Designing a nanobody against a bacterial ACT domain-containing protein

The chemical problem at this site is one of mixed character. Leucines from helices and a neighbouring loop lie among basic and polar side chains, so a binder has to cover greasy surface without leaving polar groups buried and unpaired. The target is a bacterial ACT domain-containing protein, and the binder is a 118-residue nanobody. Every structure and outcome here is a computational prediction, and none comes from an assay.

Target sequence: MHRIDFRTDTPLDDLPRALDILRKLNYRLRAVAMTADDEGPARISISFSPNGLLSVETFAALVQRLPGVVDARHVAPAVAAPARQNDASLRESVFA

Starting nanobody: EVQLVESGGGLVQPGGSLRLSCAASGYTGPITAFGWYRQAPGKGREFVAAIILGYFIEYADSVKGRFTISRDNSKNTVYLQMNSLRAEDTAVYYCAAIFDDGKRPVYWGQGTQVTVSS

Folding the sequences together gives this model.
């Protein structure tokens, strides 16, 4: 499972646009989260499954081109889970 | 019915050039991604180049500077100009498309053989 993280001052414009790109690429949406930063723009995370045709970096590059977006980056699936045992049950409850 | 038809493959000497074409028919809406993949014998299918959302172009590192992808929107056709061909470019080249119709993730053509040999 892959994730794109980005920040924006205009989330009501950029979040729908990012989701529309994901839909057009025919990726499967898994989760969307947004948090307000005490010091700056909203932080958005979109978790998804790619369809295997295009690179995941393609989605990150397209999101970076959105007008209000800064710091768009792909977060690769973890190679090694840092807090393995304790977090296993927690991870199950957050995503189906 | 949507169809992708490739043409332009053939036999060419190392250092030579070929131009591949792929015409999409049976769909008049937007094409999200339009591009090329290749498969050499005994290997997996490898990305070559694509035009995404009509304007964003990506190339595999192995072909950058040698291959150029372009599109003729009036004919719903994508082209791959292949220059400075090498033996390792020998493969079946497949056209691939993702249409903005919400149906299938990928449509594939039948493939066209490119052989680079002395």
């Amino acid at each position: 499972m892959h994730r794109i993280d980005f920040r924006t001052d205009t989330p009501l414009d950029d979040l729908p646009r990012a989701l529309d790109i994901l839909r057009k690429l025919n990726y499967r949406l898994r989760a969307v989260a947004m948090t307000a930063d005490d010091e700056g723009p909203a932080r958005i995370s979109i978790s998804f499954s790619p369809n295997g045709l295009l690179s995941v970096e393609t989605f990150a590059a397209l999101v970076q081109r959105l007008p209000g977006v800064v710091d768009a980056r792909h977060v690769a699936p973890a190679v090694a889970a840092p807090a393995r045992q304790n977090d296993a049950s927690l991870r199950e409850s957050v995503f189906a | 019915e949507v169809q992708l038809v490739e043409s332009g493959g053939g036999l060419v000497q190392p250092g030579g050039s070929l131009r591949l074409s792929c015409a999409a028919s049976g769909y008049t809406g937007p094409i999200t991604a339009f591009g090329w993949y290749r498969q050499a014998p005994g290997k997996g299918r490898e990305f070559v180049a694509a035009i995404i959302l009509g304007y964003f172009i990506e190339y595999a590192d192995s072909v950058k500077g040698r291959f150029t992808i372009s599109r003729d929107n009036s004919k719903n056709t994508v082209y791959l100009q292949m220059n400075s061909l090498r033996a390792e470019d020998t493969a079946v080249y497949y056209c691939a498309a993702i249409f903005d119709d919400g149906k299938r993730p990928v449509y594939w053509g039948q493939g066209t053989q490119v052989t680079v040999s002395s």

Numbering is sequential along each chain, not by an antibody scheme, and substitutions are always in the binder. In the starting model, CDR2 lies against the target's Leu54 and the helix bearing Thr58 and Leu62. Binder Tyr37, Ile98, Val106 and Trp108 surround target Leu53, binder Thr32 hydrogen-bonds to the backbone of target Lys24, and binder Asp100 pairs with target Arg23. This design is the initial running best.

1. With L53D/Y55F/R104K introduced, the predicted affinity for the target falls. The variant cannot be placed reliably, so its contacts are unknown. Binder Leu53 had rested against target Lys24 and Leu62, and putting a carboxylate beside that leucine is plausibly costly. The changes at binder Tyr55, which also meets Leu62, and the peripheral Arg104 are milder.

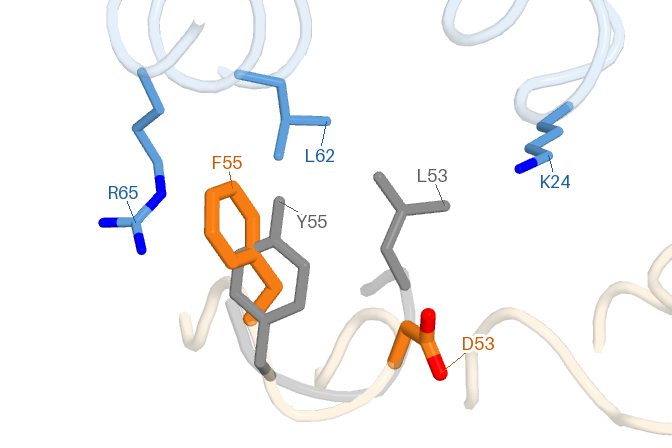
L53D and Y55F overlaid on the earlier pose near target Lys24, Leu62 and Arg65, with old side chains gray, new ones orange and target residues blue. In every panel, a dashed line is a polar contact in that particular model; a bond that most other predictions lack is treated as absent in the text.

2. In silico, F56T/I98V should lower affinity for the target. Binder Phe56 had spread across target Thr58, Ala61, Leu62 and Arg65, while binder Ile98 touched target Leu53. No dependable complex emerges, but both replacements are smaller, and I suspect they leave nonpolar surface uncovered.

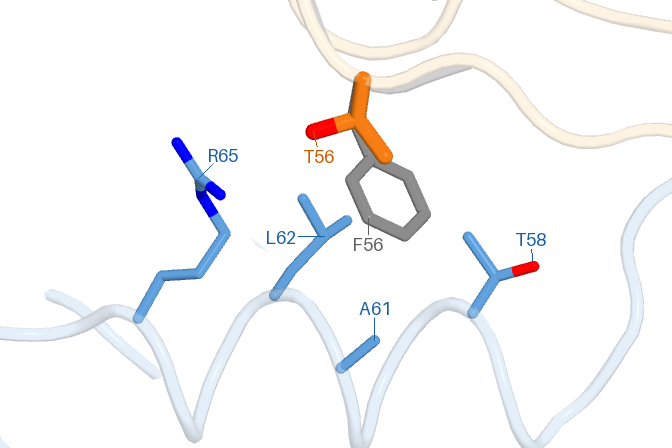
F56T overlaid on the earlier pose, with target Thr58, Ala61, Leu62 and Arg65.

3. The T32M/I52N/E58D mutant should bind less avidly than the running best. Its pose is uncertain, and any of the substitutions could be responsible. Methionine lacks the hydroxyl that binder Thr32 can offer the target's Lys24 backbone, asparagine brings an amide to target Leu54, and aspartate may be too short to keep the hydrogen bond to target Thr58.

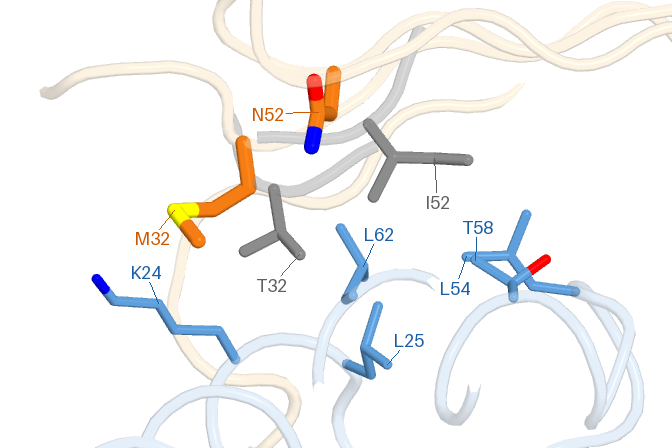
I52N and T32M overlaid on the earlier pose, with target Lys24, Leu25, Leu54, Thr58 and Leu62.

4. The bottom line on I52V/F56Y is improved binding, as predicted. Binder Val52 keeps target Leu54 and trades Thr58 for Leu62, while binder Tyr56 stays on target Thr58, Ala61 and Leu62 but leaves Arg65. Binder Ile98 now reaches target Leu54, although binder Leu53 loses target Lys24. The smaller aliphatic residue may let the leucines nest better, but the substitutions' effects cannot be separated. Both are carried forward in the new running best.

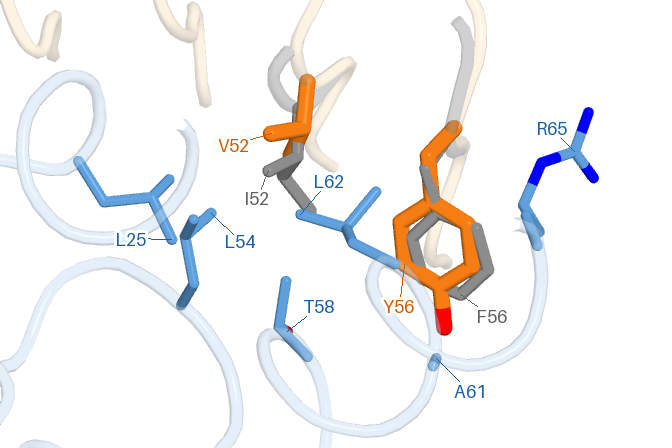
F56Y and I52V, with the old binder overlaid on the new pose, near target Leu54, Thr58, Ala61 and Leu62.

5. The modelled interface after L53N/Y55V is plausibly much less stable. Binder Leu53 and Tyr55 had shared target Leu62, with the tyrosine extending to Arg65. Making one polar and shortening the other probably strips the cover from this part of the helix, though the variant gives no trustworthy structure to inspect.

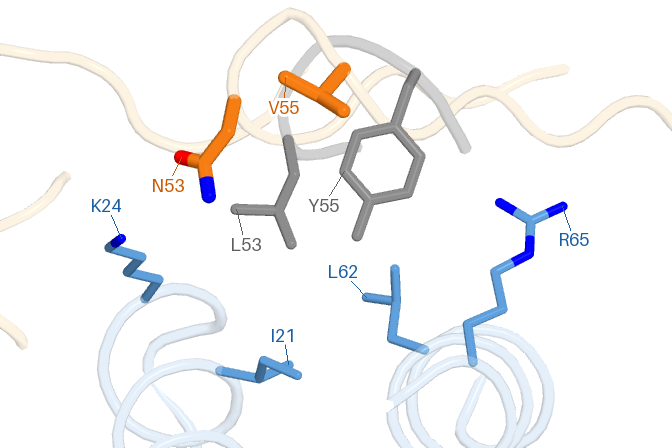
L53N and Y55V near target Ile21, Lys24, Leu62 and Arg65.

6. The A50V/E58G/A96G variant is predicted to bind less tightly than the running best. Binder Val50 and Ala33 gain contact with target Leu54, and position 96 remains marginal to target Leu53. Glycine, however, gives up the hydrogen bonds from binder Glu58 to target Ser55 and Thr58. The extra packing apparently does not make up for them.

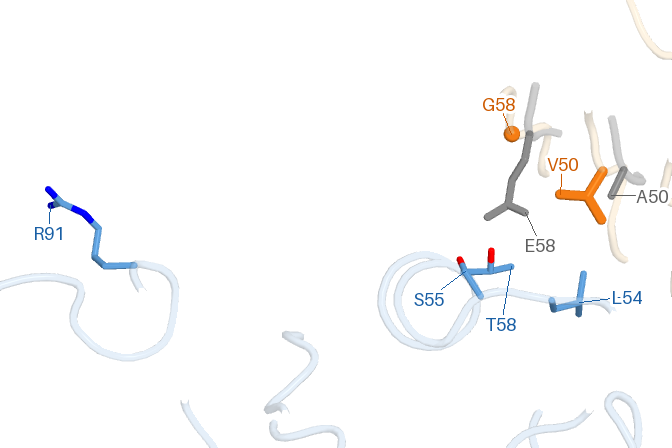
E58G and A50V near target Leu54, Ser55, Thr58 and Arg91.

7. With Y55F/I98L introduced, the computed affinity drops. Binder Phe55 meets target Leu62 and Arg65 just as the tyrosine did. Binder Leu98 keeps target Leu25 and Leu53 but exchanges Leu54 for Asn26. That move from a nonpolar neighbour to a polar one is the more visible change, and suggests that branching matters here.

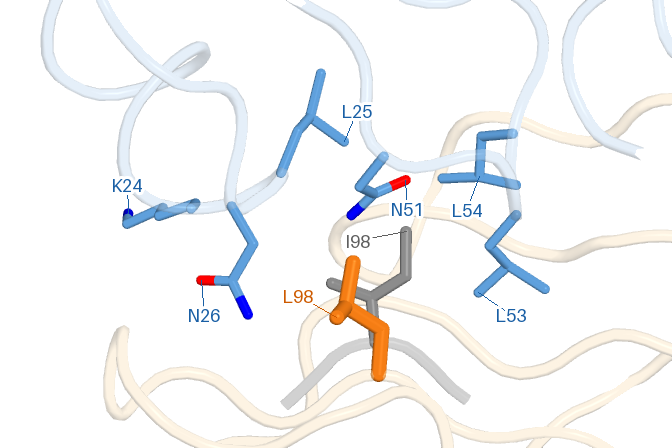
I98L near target Leu25, Asn26, Leu53 and Leu54.

8. In silico, A50F/I98H/R104L should lower affinity sharply, and no convincing arrangement of the complex is found. Histidine replaces binder Ile98 among target Leu25, Leu53 and Leu54, a poor setting for a polar ring. Phenylalanine may be too bulky where binder Ala50 grazed target Leu54. Binder Arg104 had bonded to target Asn26 through backbone, so the effect of leucine there is harder to judge.

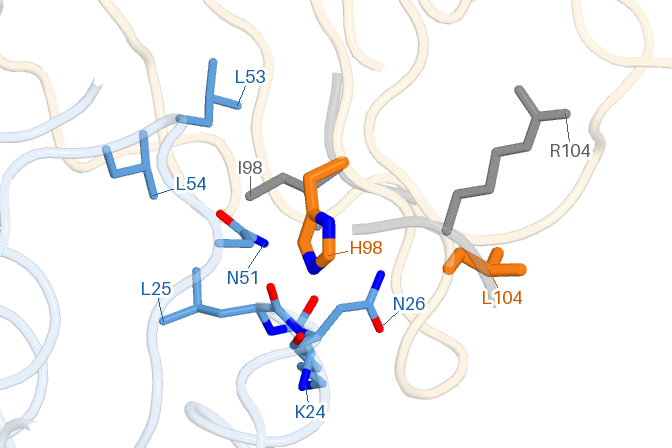
I98H and R104L overlaid on the earlier pose, with target Leu25, Asn26, Leu53 and Leu54.

9. The A33V/Y55F/R104G mutant should bind more avidly than the running best. Binder Val33 makes real contact with target Leu54, which alanine only brushed, and binder Leu53 gains target Ile21 and Lys24. Binder Phe55 keeps its partners, while Gly104 loses the backbone hydrogen bond to target Asn26. Binder Thr32, Glu58 and Ile98 also give up interactions with target Leu25, Ser55 and Leu54, respectively. Better nonpolar filling may outweigh these losses, and removing an arginine near a basic patch could help. All three substitutions are carried forward.

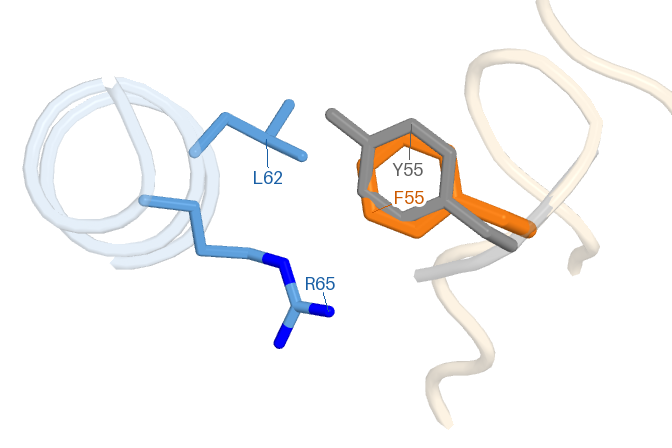
Y55F beside target Leu62 and Arg65.

10. For E58L/D100E, the prediction comes down to poorer binding. Binder Glu100 keeps the salt bridge to target Arg23 and adds one to Lys24. Binder Leu58, though, merely leans on target Thr58, where glutamate hydrogen-bonded to both Thr58 and the Ser55 backbone, and binder Phe55 slips off target Leu62. As in trial 6, the lost polar anchor is the likelier cause.

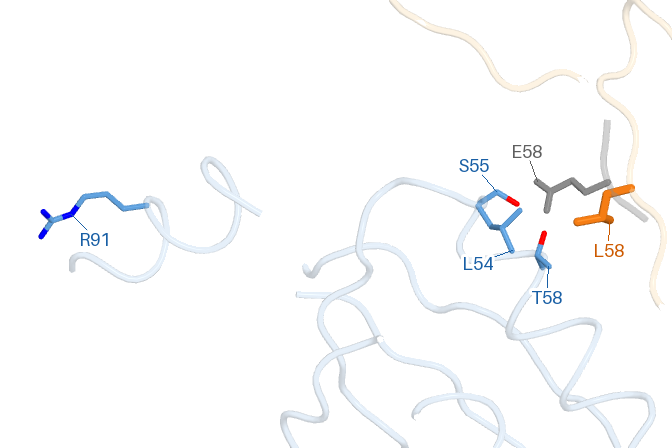
E58L near target Leu54, Ser55, Thr58 and Arg91.

11. After T32V/L53I/V106I, the predicted interface is plausibly far less stable. Binder Val32 still touches target Lys24 but loses the hydrogen bond to its backbone, as one expects when a methyl replaces a hydroxyl. Binder Ile53 retains target Ile21 and lets go of Lys24 and Leu62, while binder Ile106 stays on target Leu53. These conservative-looking swaps suggest that both the hydroxyl and the leucine's shape matter.

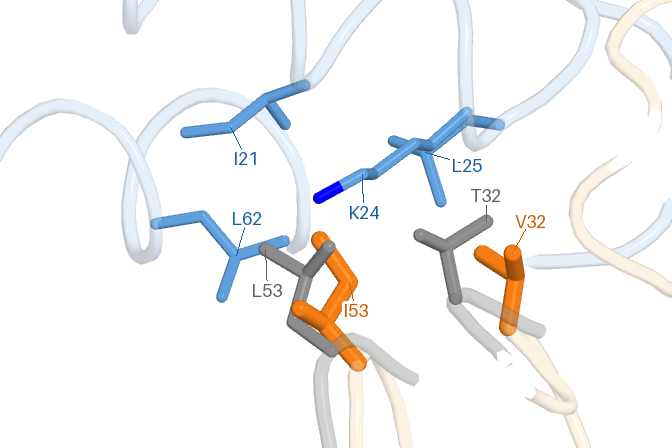
L53I and T32V near target Ile21, Lys24, Leu25 and Leu62.

12. The V52A/I98T/D100T variant is expected to bind less tightly than the running best. Binder Ala52 still reaches target Leu54, and binder Thr98 adds a hydrogen bond to target Asn26 while keeping target Leu53. Binder Thr100 has only a backbone hydrogen bond to target Arg23 in place of the salt bridge. I infer that the new hydrogen bonds do not repay the lost charge and nonpolar bulk.

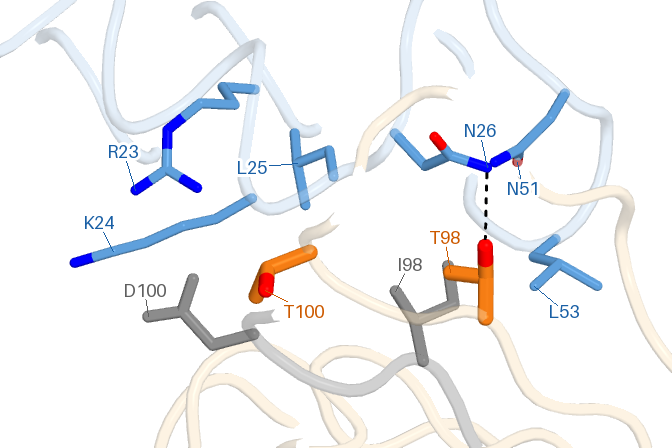
I98T and D100T near target Arg23, Lys24, Asn26 and Leu53.

13. With T32K/L53V/Y56F introduced, the predicted affinity falls steeply, and the binding mode is unresolved. Lysine at binder position 32 would sit beside target Lys24, like charge against like. Valine probably cannot span target Ile21, Lys24 and Leu62 as binder Leu53 did. Any cost of removing the hydroxyl from binder Tyr56 is hidden among these changes.

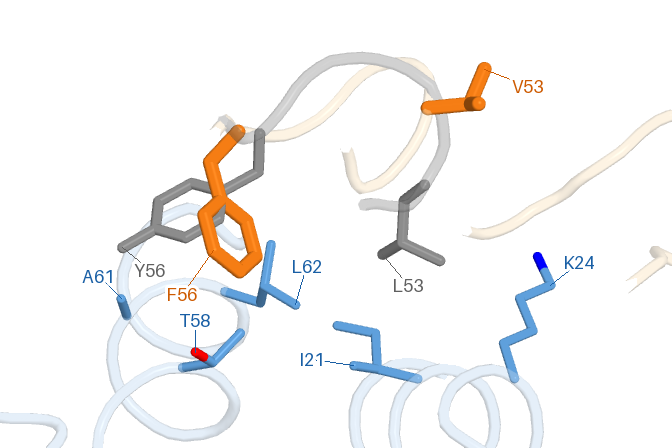
Y56F and L53V overlaid on the earlier pose, with target Ile21, Lys24, Thr58, Ala61 and Leu62.

14. In silico, E58Y/V106Y should reduce affinity greatly. The model settles on no clear pose. Binder position 58 loses the carboxylate that engaged target Ser55 and Thr58, and a large ring replaces binder Val106 against target Leu53. That leucine is already well surrounded, so crowding is a reasonable guess.

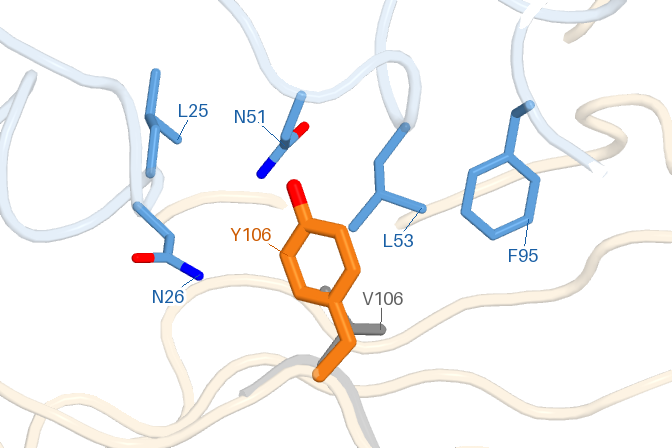
V106Y overlaid on the earlier pose, with target Leu25, Asn26, Asn51 and Leu53.

15. The V52T/G102K mutant should bind far less avidly than the running best. Without a credible pose, I can only reason from the old contacts. Threonine has nearly the shape of binder Val52 but brings a hydroxyl to target Leu54, and lysine adds positive charge where binder Gly102 skirted target Arg23. Either could be unfavorable.

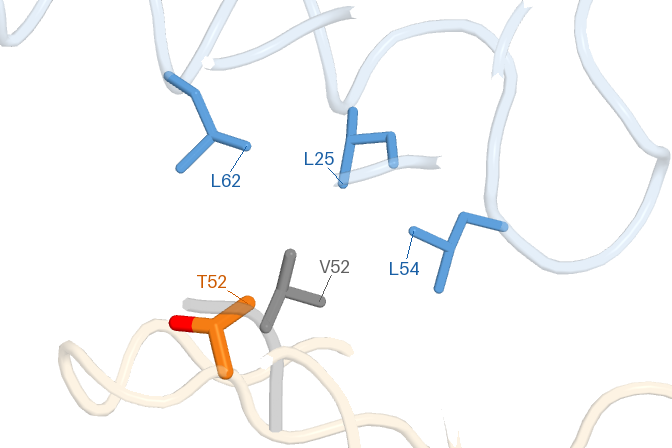
V52T overlaid on the earlier pose, with target Leu25, Leu54 and Leu62.

16. The computed verdict on F55H/D100A is weaker binding. Binder His55 leaves target Leu62 and scarcely reaches Arg65, both of which phenylalanine covered. Binder Ala100 loses the salt bridge to target Arg23 and the contact with Lys24, leaving a backbone hydrogen bond to Arg23. This echoes trial 12, where removing the acid also accompanied a predicted loss.

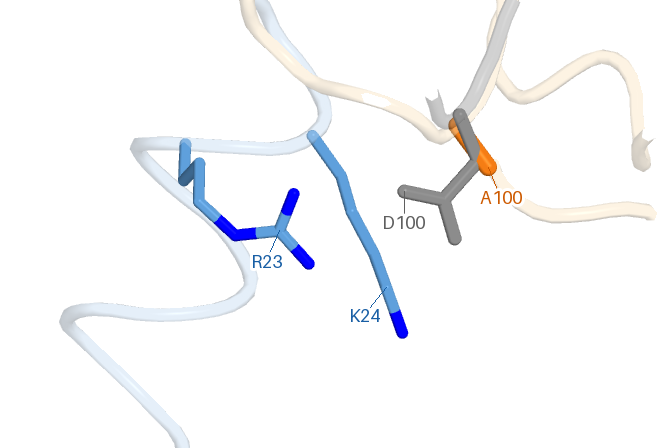
D100A beside target Arg23 and Lys24.

17. The modelled interface after D100E/G102Q/V106A is plausibly more stable. Binder Glu100 preserves the salt bridge to target Arg23 and the contact with Lys24, and binder Asp101 now pairs with Arg23 too. Binder Gln102 only skims target Asn26, and binder Ala106 still touches target Leu53. The added ion pair is an attractive explanation, though no single substitution can be credited with it. All three join the running best.

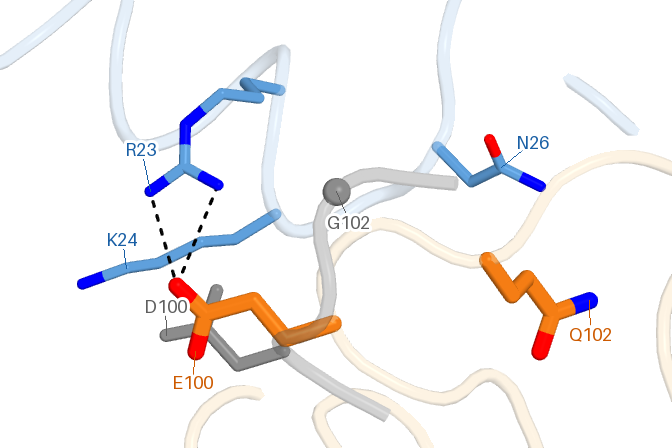
D100E and G102Q near target Arg23, Lys24 and Asn26.

18. The V52S/Y56F variant is predicted to bind much less tightly than the running best. Binder Ser52 largely withdraws from target Leu54, and the pose shifts, taking binder Phe56 from target Thr58 toward Ile21, Lys24 and Leu25. Binder Thr32 and Tyr37 lose their hydrogen bonds to the target backbone. Since phenylalanine was compatible with the starting pose, I suspect the polar serine, although the pair is not separated.

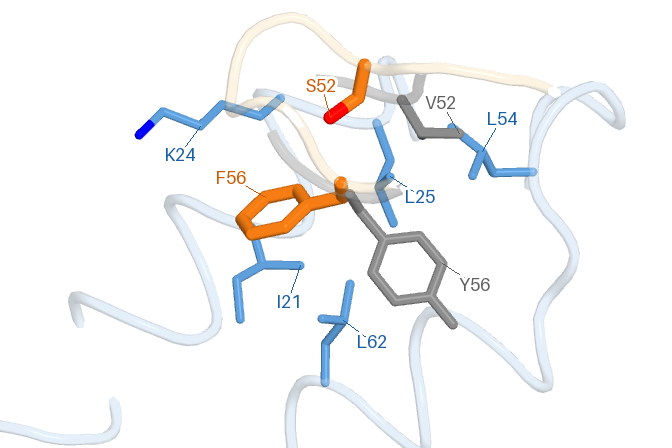
Y56F and V52S, with the old binder overlaid on the new pose, near target Ile21, Lys24, Leu25, Leu54 and Leu62.

The best design overall is that of trial 17, carrying A33V/I52V/Y55F/F56Y/D100E/G102Q/R104G/V106A. It is predicted to bind far better than the start, and its interface is modelled with confidence.

Final nanobody: EVQLVESGGGLVQPGGSLRLSCAASGYTGPITVFGWYRQAPGKGREFVAAIVLGFYIEYADSVKGRFTISRDNSKNTVYLQMNSLRAEDTAVYYCAAIFEDQKGPAYWGQGTQVTVSS

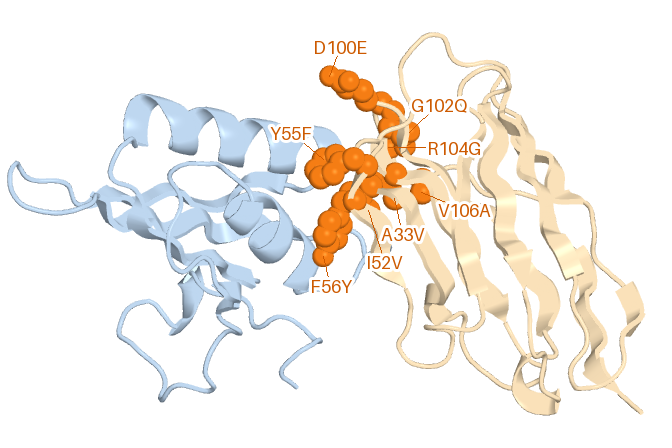
The whole final complex, with the target pale blue, the binder pale orange and side chains that differ from the start as orange spheres.

Because substitutions always came in groups, what this target wants has to be inferred from patterns. The predictions favor snug nonpolar cover for its leucines. That means valines at binder positions 33 and 52 against target Leu54, leucine at binder 53 against target Ile21, Lys24 and Leu62, and aromatic rings at binder 55 and 56 along the Leu62 helix. Around target Leu53 they favor binder Ile98 and a small side chain at 106, alongside framework Tyr37 and Trp108.

They also favor keeping the polar anchors: binder Thr32 and Tyr37 to the backbone of target Lys24 and Leu53, respectively, binder Glu58 to target Ser55 and Thr58, and acids at binder 100 and 101 facing target Arg23. On the same predictions, the things to avoid in the binder are polar residues at 52, 53 or 98, β-branching at 53, large rings at 50 or 106, replacement of Thr32 or Glu58, loss of the acid at 100, and added positive charge near the target's Arg23 and Lys24.